Antibody recognition of a DUF968 domain-containing protein from Salinicola

Target sequence: MKRTALKRKTALTARQPMRRKSPRKREASPKPRKTDPRFRSPAYLRWVRSMPCCVCLQDATDAHHVIGLGWGLSGMGMTAPDSFAMPACRECHGDIHRDPELQRHQSDWLLQIIGYGLRQFPAGPIHDALIEARTFVMSKWEGSQ

Starting antibody Fv (each chain numbered sequentially, with H: marking heavy-chain residues, L: light-chain residues and no prefix the target's): VH: EVQLVESGGGLIQPGGSLRLSCAASGITISSSAMTWVRQAPGKGLEWVSVILRGGKTKYADSVKGRFTISRDNSKNTLYLQMSSLRAEDTAVYYCAREIPQHAFDVWGQGTTVTVSS VL: DIQLTQSPSFLSASVGDRVTITCRASQGIYNSLAWYQQKPGKAPNLLIYAAYRLESGVPSRFSGSGSGTEFTLTISSLQPEDFATYYCQQSQQYPFTFGQGTKLEIK

Predicted starting complex, target first:
């Protein structure tokens, strides 16, 4: 049975802005070059690891970043943005890296976890990154087959 | 051609035991989660058990402790060992391949188990 | 366990009709839902998985939609071979569960 202790229970999703962006950000970086502007959030990854494994539905231990789909999000020592991570147990995480057939299903797994994430993080930088990720994945999902 | 063929069904008395087999061809069962689903006469579908790629198993509460799912990868065959059978276990038993999205894209034709005095 | 309730349980329709079958989950399952067609004496066939993805070889008149707790299977123009029983199935968590079925009959 599920517990009823929810954090979002009173949060109304009616304030889910689609493209509404906060107009302020984008301050110039004072240092020569530092980090990839790629979305990174330890808090989001911690939450991803608390969800069921996308492959076997056992408790996850890892946040698996999307690979192998030709999306240009990873490679050369860089992982995809954290908004493109999905929950995996250790065994299934290894299987995804070794099995192109499992890799083909990552877009469906991403859409699922992103959907839950939008409810878990109803506003702020994580939410904005998830909206962008969802749009990206949907554009690739519709065009792939 | 991809095919799953169940066998081993029959008439058995309550308390009895029976082993179902599901022979696969055109697919390698060790590469997928494999599942048993049953359907009582005139009723809907009921998920029974799964064996995952890594060998972990899960069971419906109604069969836990009485049924054991297993596979023999060298024979490309899935099994369901049933014991302590009850009248409510009467059904057509299907084996099915589970895709990574946890739906069943390949089904056998089914084998009938009848548990009756 | 997650219960799935289909509606209607029985549906009478004519060839060419647009048909809609609904599946409601007792809790959120995001898009972890599949649809199956079953004809008498035969195994089920997968139509739709992940709520909206059409299985290979399934005619395009079948479509799926919905997320969370409410899902719909639509047949845009009913054909004679579509008279069957339809089941939804959730895969958000074990044990997986099926709806009670919708029998679609010729009018």
């Amino acid at each position: 049975m599920k517990r009823t202790a929810l954090k979002r229970k009173t949060a109304l999703t009616a304030r889910q802005p689609m493209r509404r962006k906060s107009p302020r950000k984008r301050e110039a970086s004072p240092k020569p070059r530092k980090t990839d502007p790629r979305f990174r959030s330890p808090a989001y990854l911690r939450w991803v690891r608390s969800m069921p494994c996308c492959v076997c539905l056992q408790d996850a231990t890892d946040a698996h970043h999307v690979i192998g789909l030709g999306w240009g999000l990873s490679g050369m020592g860089m992982t995809a943005p954290d908004s493109f991570a999905m929950p995996a147990c250790r065994e299934c995480h290894g299987d995804i890296h070794r099995d192109p057939e499992l890799q083909r299903h990552q877009s469906d797994w991403l859409l699922q976890i992103i959907g839950y994430g939008l409810r878990q993080f109803p506003a702020g930088p994580i939410h904005d990154a998830l909206i962008e990720a969802r749009t990206f994945v949907m554009s690739k999902w519709e065009g792939s087959q | 051609e991809v095919q799953l063929v169940e066998s081993g069904g029959g008439l058995i008395q309550p308390g009895g035991s029976l082993r179902l087999s599901c022979a696969a061809s055109g697919i390698t069962i060790s590469s997928s989660a494999m599942t048993w689903v049953r359907q009582a006469p005139g009723k809907g579908l009921e998920w029974v058990s799964v064996i995952l790629r890594g060998g972990k198993t899960k069971y419906a509460d109604s069969v836990k402790g009485r049924f054991t799912i297993s596979r023999d990868n060298s024979k490309n065959t899935l099994y369901l060992q049933m014991s302590s059978l009850r009248a409510e276990d009467t059904a057509v038993y299907y084996c099915a391949r589970e895709i990574p999205q946890h739906a069943f894209d390949v089904w056998g034709q089914g084998t009938t188990v009848t548990v009756s005095s | 366990d997650i219960q799935l309730t289909q509606s209607p349980s029985f549906l009478s329709a004519s060839v060419g009709d647009r048909v809609t079958i609904t599946c409601r989950a007792s809790q959120g399952i995001y898009n972890s839902l599949a649809w199956y067609q079953q004809k008498p004496g035969k195994a089920p066939n997968l139509l739709i998985y992940a709520a909206y993805r059409l299985e290979s070889g399934v005619p395009s008149r079948f479509s799926g939609s919905g997320s969370g707790t409410e899902f719909t299977l639509t047949i845009s123009s009913l054909q004679p071979e579509d008279f069957a029983t339809y089941y939804c199935q959730q895969s958000q968590q074990y044990p997986f569960t099926f709806g009670q079925g919708t029998k679609l009959e010729i009018k």

All structures and binding effects described here come from computation, not from measurement.

1. The first candidate carries H:His102Ile in CDR-H3, and its predicted binding is greatly reduced. In the starting design, the histidine forms a hydrogen bond to the backbone of Cys54 and rests against Leu57. With isoleucine, the complex cannot be modelled reliably. Isoleucine offers nonpolar surface but has no side-chain donor or acceptor, so the loss plausibly reflects a need for the flat, hydrogen-bonding imidazole beside this target loop. The starting design remains the current lead.

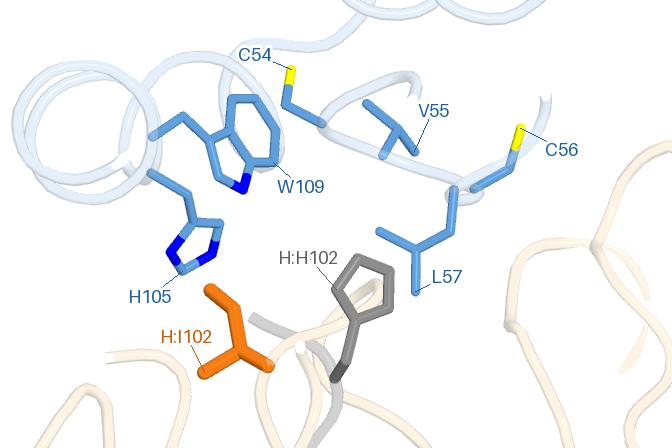
H:His102Ile is overlaid on the earlier pose, with the old side chain in gray, the new one in orange, and target residues including Cys54, Leu57 and Trp109 in blue. Each close-up shows one of several predicted models, with close polar atoms joined by dashes; the text follows the consensus of the predictions, so the two can differ.

2. L:Ser91Lys, in CDR-L3, is expected to hurt binding severely. The serine only grazes Leu57, yet the lysine candidate has no dependable binding orientation. So little direct contact is given up that the likelier cause is what lysine brings: a long side chain and a charge that needs water or a partner.

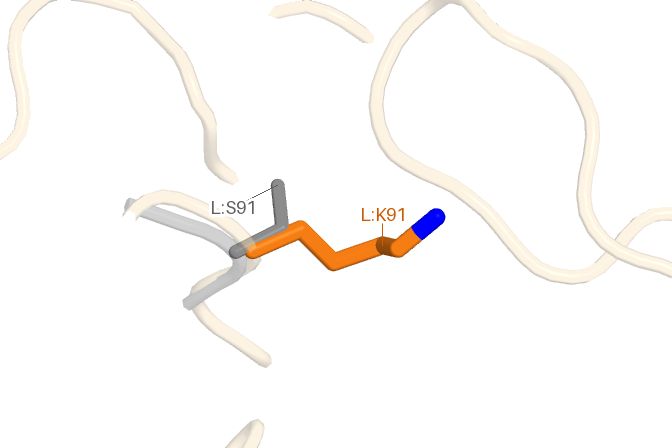
L:Ser91Lys is superimposed on the earlier pose, with no target residue near enough to show.

3. With L:Ser91Met, predicted binding is again far below that of the current lead. The serine's faint contact with Leu57 gives way to an uncertain placement of the whole antibody. Methionine is long but neutral, so charge alone cannot account for both results. A shortage of room within the antibody's own loops would fit them.

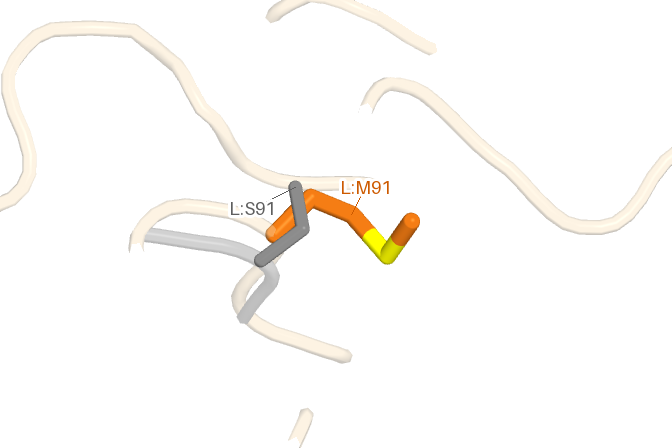
L:Ser91Met is placed on the earlier pose, without any target residue in range.

4. The change L:Tyr94Ile, also in CDR-L3, reduces predicted binding. The tyrosine lies against Cys56 and Leu57, whereas isoleucine just brushes Cys56. The antibody shifts, and the backbone of H:Pro100 gains a hydrogen bond to Trp109, apparently without making up the difference. A broad aromatic ring probably covers this loop better than a shorter, branched side chain.

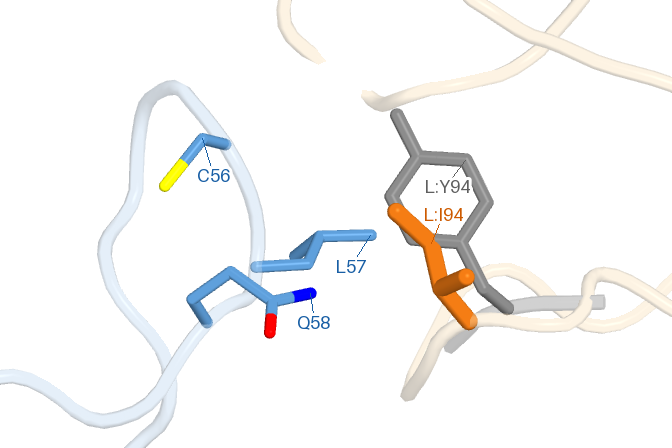
L:Tyr94Ile appears beside target residues Cys56, Leu57 and Gln58.

5. L:Ser91Asp is expected to hurt binding badly. In place of a complex in which serine lightly meets Leu57, there is no trustworthy arrangement of the partners. Aspartate is much shorter than lysine or methionine, but still larger than serine. Even this modest growth may be too much, and burying a carboxylate could add to the cost.

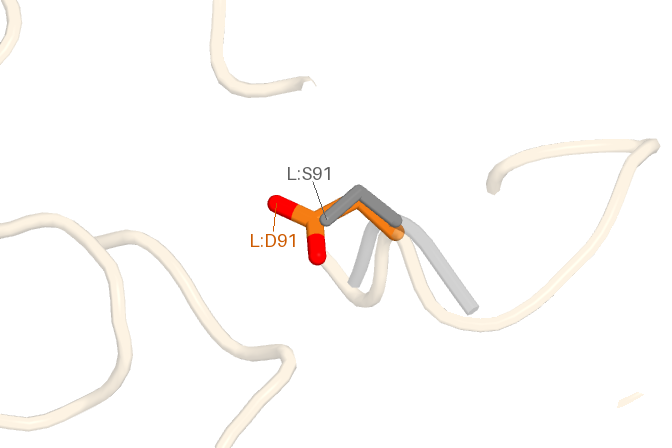
L:Ser91Asp is seen close up, with no target residue near enough to include.

6. L:Arg53Tyr, in CDR-L2, sharply reduces predicted binding. The arginine lies against Trp141, while the tyrosine candidate cannot be positioned on the target with confidence. Arginine can pair with a tryptophan ring through cation–π attraction, and the acidic Asp108 is nearby. Its charge and flexible reach may therefore provide something that a neutral ring cannot.

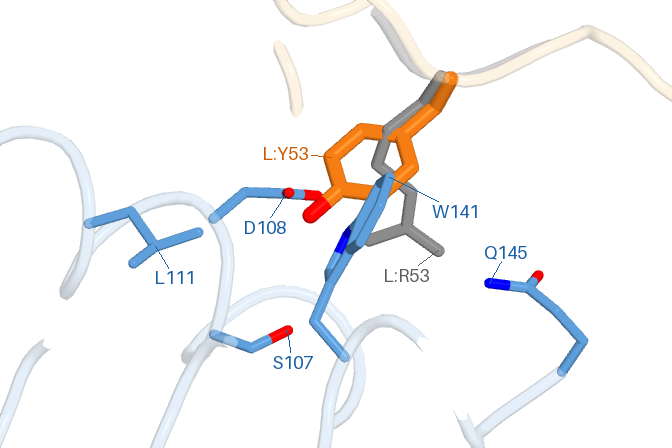
L:Arg53Tyr is overlaid on the earlier pose near target residues including Ser107, Asp108 and Trp141.

7. For H:Leu52Asp, in CDR-H2, predicted binding is improved, and this candidate becomes the current lead. Leucine sits against Cys56; aspartate makes only glancing contact with Cys56 and Gln58. The antibody moves on the target, and H:Lys58 loses its packing against Gln58. These diminished contacts do not explain the gain.

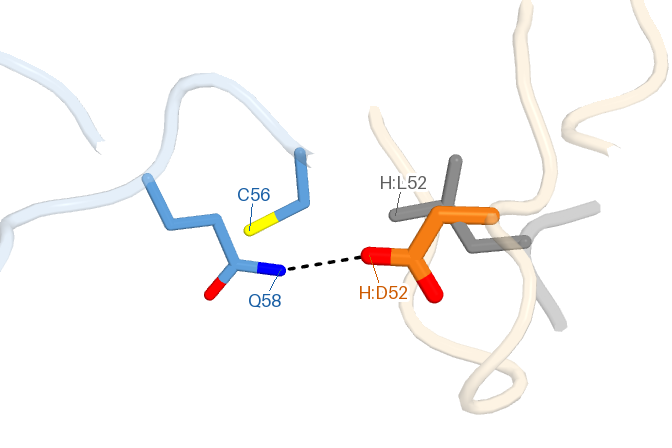
H:Leu52Asp is shown with target residues Cys56 and Gln58.

8. Made on that lead, L:Asn31Ser in CDR-L1 is expected to hurt binding greatly. The asparagine skims Gln112, and after a shift in orientation the serine skims Tyr116 instead. Neither contact is substantial enough to account for so large an effect, although the shorter side chain may support the loop's placement less well.

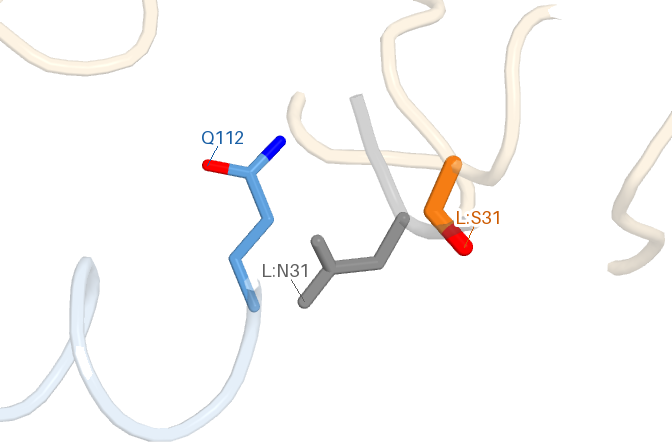
L:Asn31Ser is shown next to target residue Gln112.

9. The combination H:Gln101Ser + L:Tyr52Phe improves predicted binding, and both changes are carried forward. In CDR-H3, serine retains the glutamine's hydrogen bonds to His105 and Asp108, though here it lacks the packing against Asp108. In CDR-L2, phenylalanine meets Trp141 as tyrosine does. The antibody resettles, bringing H:Ile99 against His105 and H:Pro100 against Leu102, while L:Arg53 gains a hydrogen bond to Ser107. A shorter polar side chain may let CDR-H3 approach more closely, but neither change is tested alone, so the credit cannot be divided.

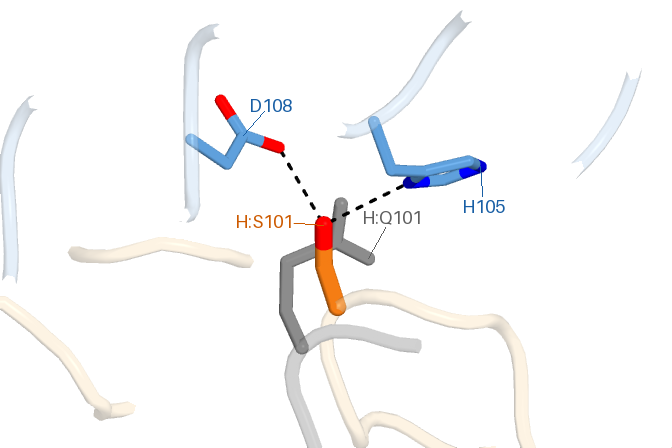
H:Gln101Ser is pictured with target residues His105 and Asp108.

10. L:Gln92Asn, in CDR-L3, is expected to help binding and joins the current lead. Both amides form hydrogen bonds to Gln112 and Tyr116, but asparagine gives up the glutamine's packing against Tyr116. No added contact explains the benefit. With one methylene fewer, asparagine may hold the same polar partners while sacrificing less conformational freedom.

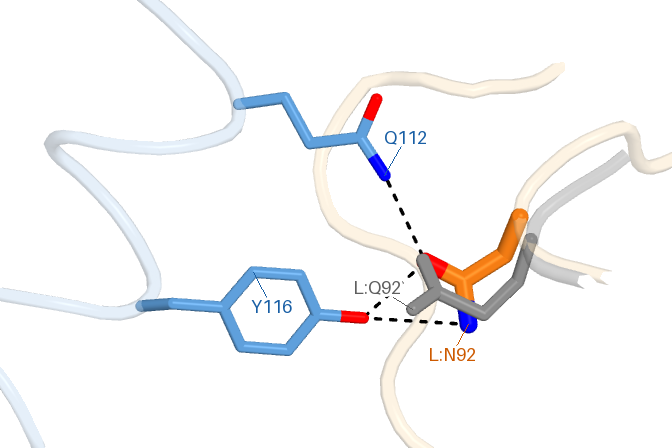
L:Gln92Asn appears with target residues Gln112 and Tyr116.

11. With L:Ser91Leu, predicted binding is drastically reduced relative to the current lead. Serine still makes only marginal contact with Leu57, and leucine leaves the bound arrangement unresolved. Basic, acidic and nonpolar replacements have now behaved alike. All are larger than serine, which suggests a tightly confined position that helps shape the binding site.

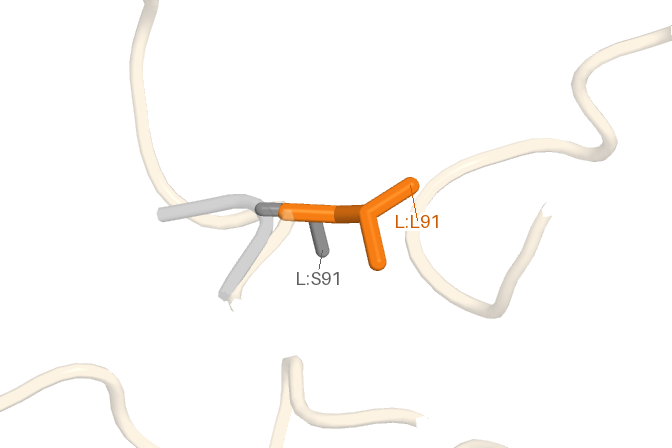
L:Ser91Leu is laid over the earlier pose, with no target residue close enough to appear.

12. L:Asn31Ile improves predicted binding and is kept. In the lead from which it is made, the asparagine forms a hydrogen bond to the backbone of Asp108. Isoleucine trades this for packing against Asp108, Leu111 and Gln112, and its own backbone bonds to Gln112. Leu111 and the carbon portions of its polar neighbours appear to form a patch suited to a nonpolar side chain. Serine, tried earlier here, would cover little of it.

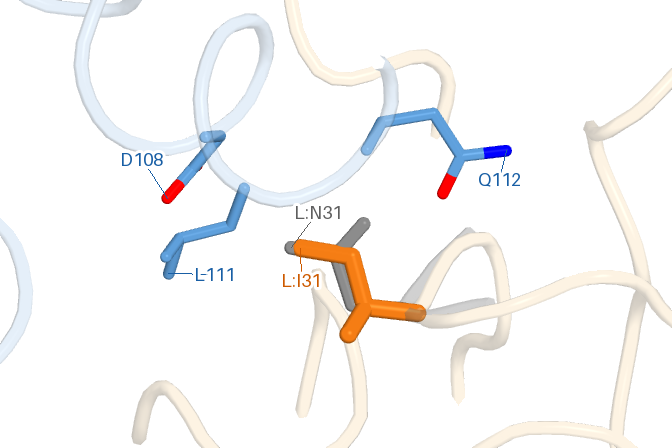
L:Asn31Ile is shown among target residues Asp108, Leu111 and Gln112.

13. H:Arg53Tyr, in CDR-H2, is expected to hurt binding severely. The arginine forms salt bridges with Asp95 and Asp99 and leans on Leu102; tyrosine preserves only the Leu102 contact. Elsewhere, L:Tyr30 gains packing against Gln112, but the H:Ser101 backbone loses its hydrogen bond to His105, and L:Ile31 no longer rests on Asp108. Removing the positive charge that complements the acidic pair is the most likely cause of the decline.

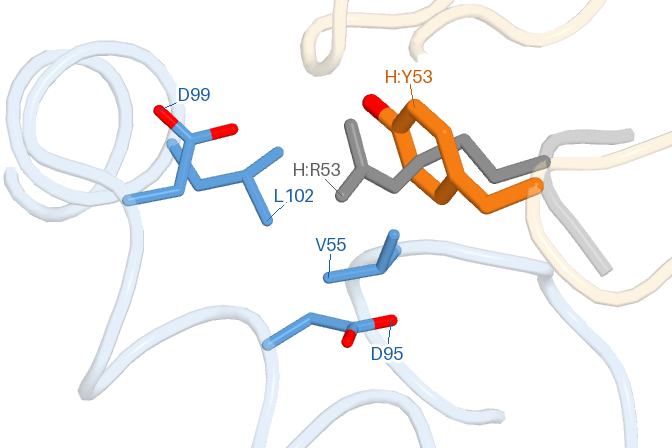
H:Arg53Tyr is drawn with target residues Val55, Asp95, Asp99 and Leu102.

14. L:Phe52Leu leaves predicted binding essentially unchanged, and the current lead retains phenylalanine. Either side chain lies against Trp141. This CDR-L2 contact seems to be served by nonpolar surface of roughly this size, with no particular need for an aromatic ring.

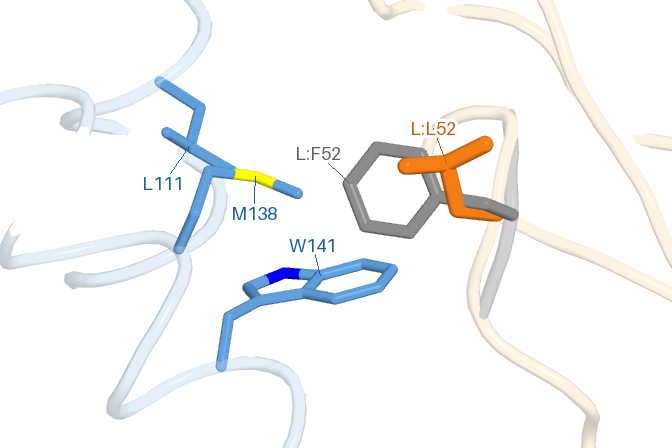
L:Phe52Leu is seen alongside target residues Leu111, Met138 and Trp141.

15. For L:Ser32Asn, in CDR-L1, predicted binding is greatly reduced. Serine forms hydrogen bonds to Gln112 through its backbone and its hydroxyl, whereas asparagine merely rests against that residue. The losses extend to the heavy chain: H:Arg53 gives up packing against Leu102, and H:Ser101 loses its backbone bond to His105 and its packing against Asp108. The larger amide probably spoils a close polar fit and loosens the interface more widely.

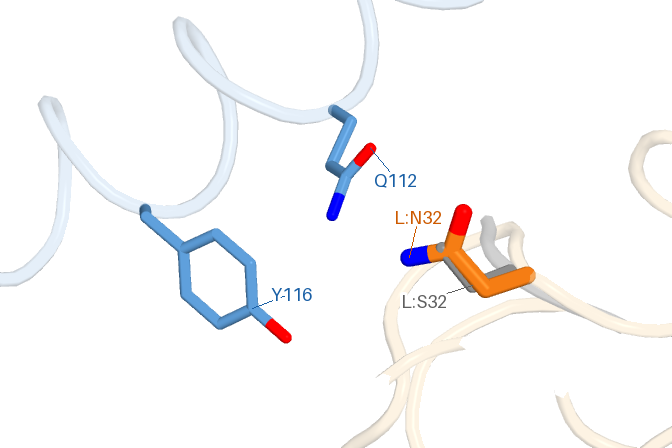
L:Ser32Asn is pictured beside target residues Gln112 and Tyr116.

16. L:Tyr30Trp, also in CDR-L1, is expected to make little difference to binding, so tyrosine stays. The tyrosine covers Gly115 and Tyr116, and tryptophan keeps these contacts while extending to Arg119. Glycine leaves an open spot on a helix that either flat ring can plausibly occupy, and the extra reach brings no evident advantage.

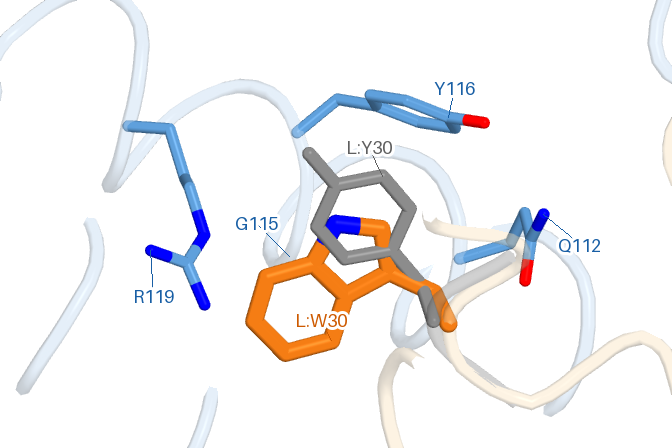
L:Tyr30Trp is shown with target residues Gln112, Gly115, Tyr116 and Arg119.

The best design overall is candidate 12, which carries H:Leu52Asp + H:Gln101Ser + L:Asn31Ile + L:Tyr52Phe + L:Gln92Asn. Its predicted binding is greatly improved over the start, and its interface is modelled with confidence.

Final sequence: VH: EVQLVESGGGLIQPGGSLRLSCAASGITISSSAMTWVRQAPGKGLEWVSVIDRGGKTKYADSVKGRFTISRDNSKNTLYLQMSSLRAEDTAVYYCAREIPSHAFDVWGQGTTVTVSS VL: DIQLTQSPSFLSASVGDRVTITCRASQGIYISLAWYQQKPGKAPNLLIYAAFRLESGVPSRFSGSGSGTEFTLTISSLQPEDFATYYCQQSNQYPFTFGQGTKLEIK

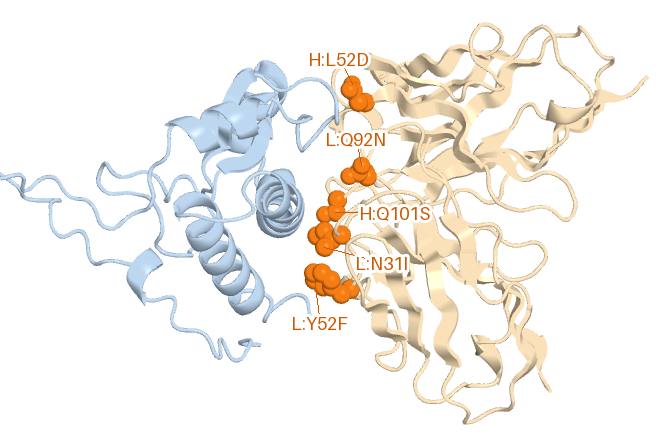
The whole final complex shows the target in pale blue and the antibody in pale orange, with side chains that differ from the start as orange spheres.

On the heavy chain, the predictions favor a positive side chain at H:Arg53, facing Asp95 and Asp99, and a hydrogen-bonding ring at H:His102, reaching the backbone of Cys54. The light chain completes the cover of that target loop, with the aromatic L:Tyr94 and L:Phe96 against Leu57. Nearby, H:Asp52 is preferred to leucine, for reasons the contacts leave open. H:Ile99 and H:Pro100 supply nonpolar contact around His105, and the small, polar H:Ser101 bonds to His105 and Asp108, though its predicted benefit is seen only together with L:Phe52.

Around Gln112, the predictions favor compact polar groups at L:Ser32 and L:Asn92, flanked by nonpolar bulk at L:Ile31 and either tyrosine or tryptophan at L:30. Trp141 is served about equally by phenylalanine or leucine at L:52. Beside it, the long, positive L:Arg53 lies against Trp141, forms a salt bridge with Asp108 and bonds to Ser107 and Ser144.

The changes that the predictions disfavor are tyrosine in place of either of these arginines, isoleucine in place of H:His102 or L:Tyr94, serine at L:31 and asparagine at L:32. They also argue against enlarging L:Ser91, where every replacement tried is expected to hurt binding greatly even though the serine scarcely meets the target.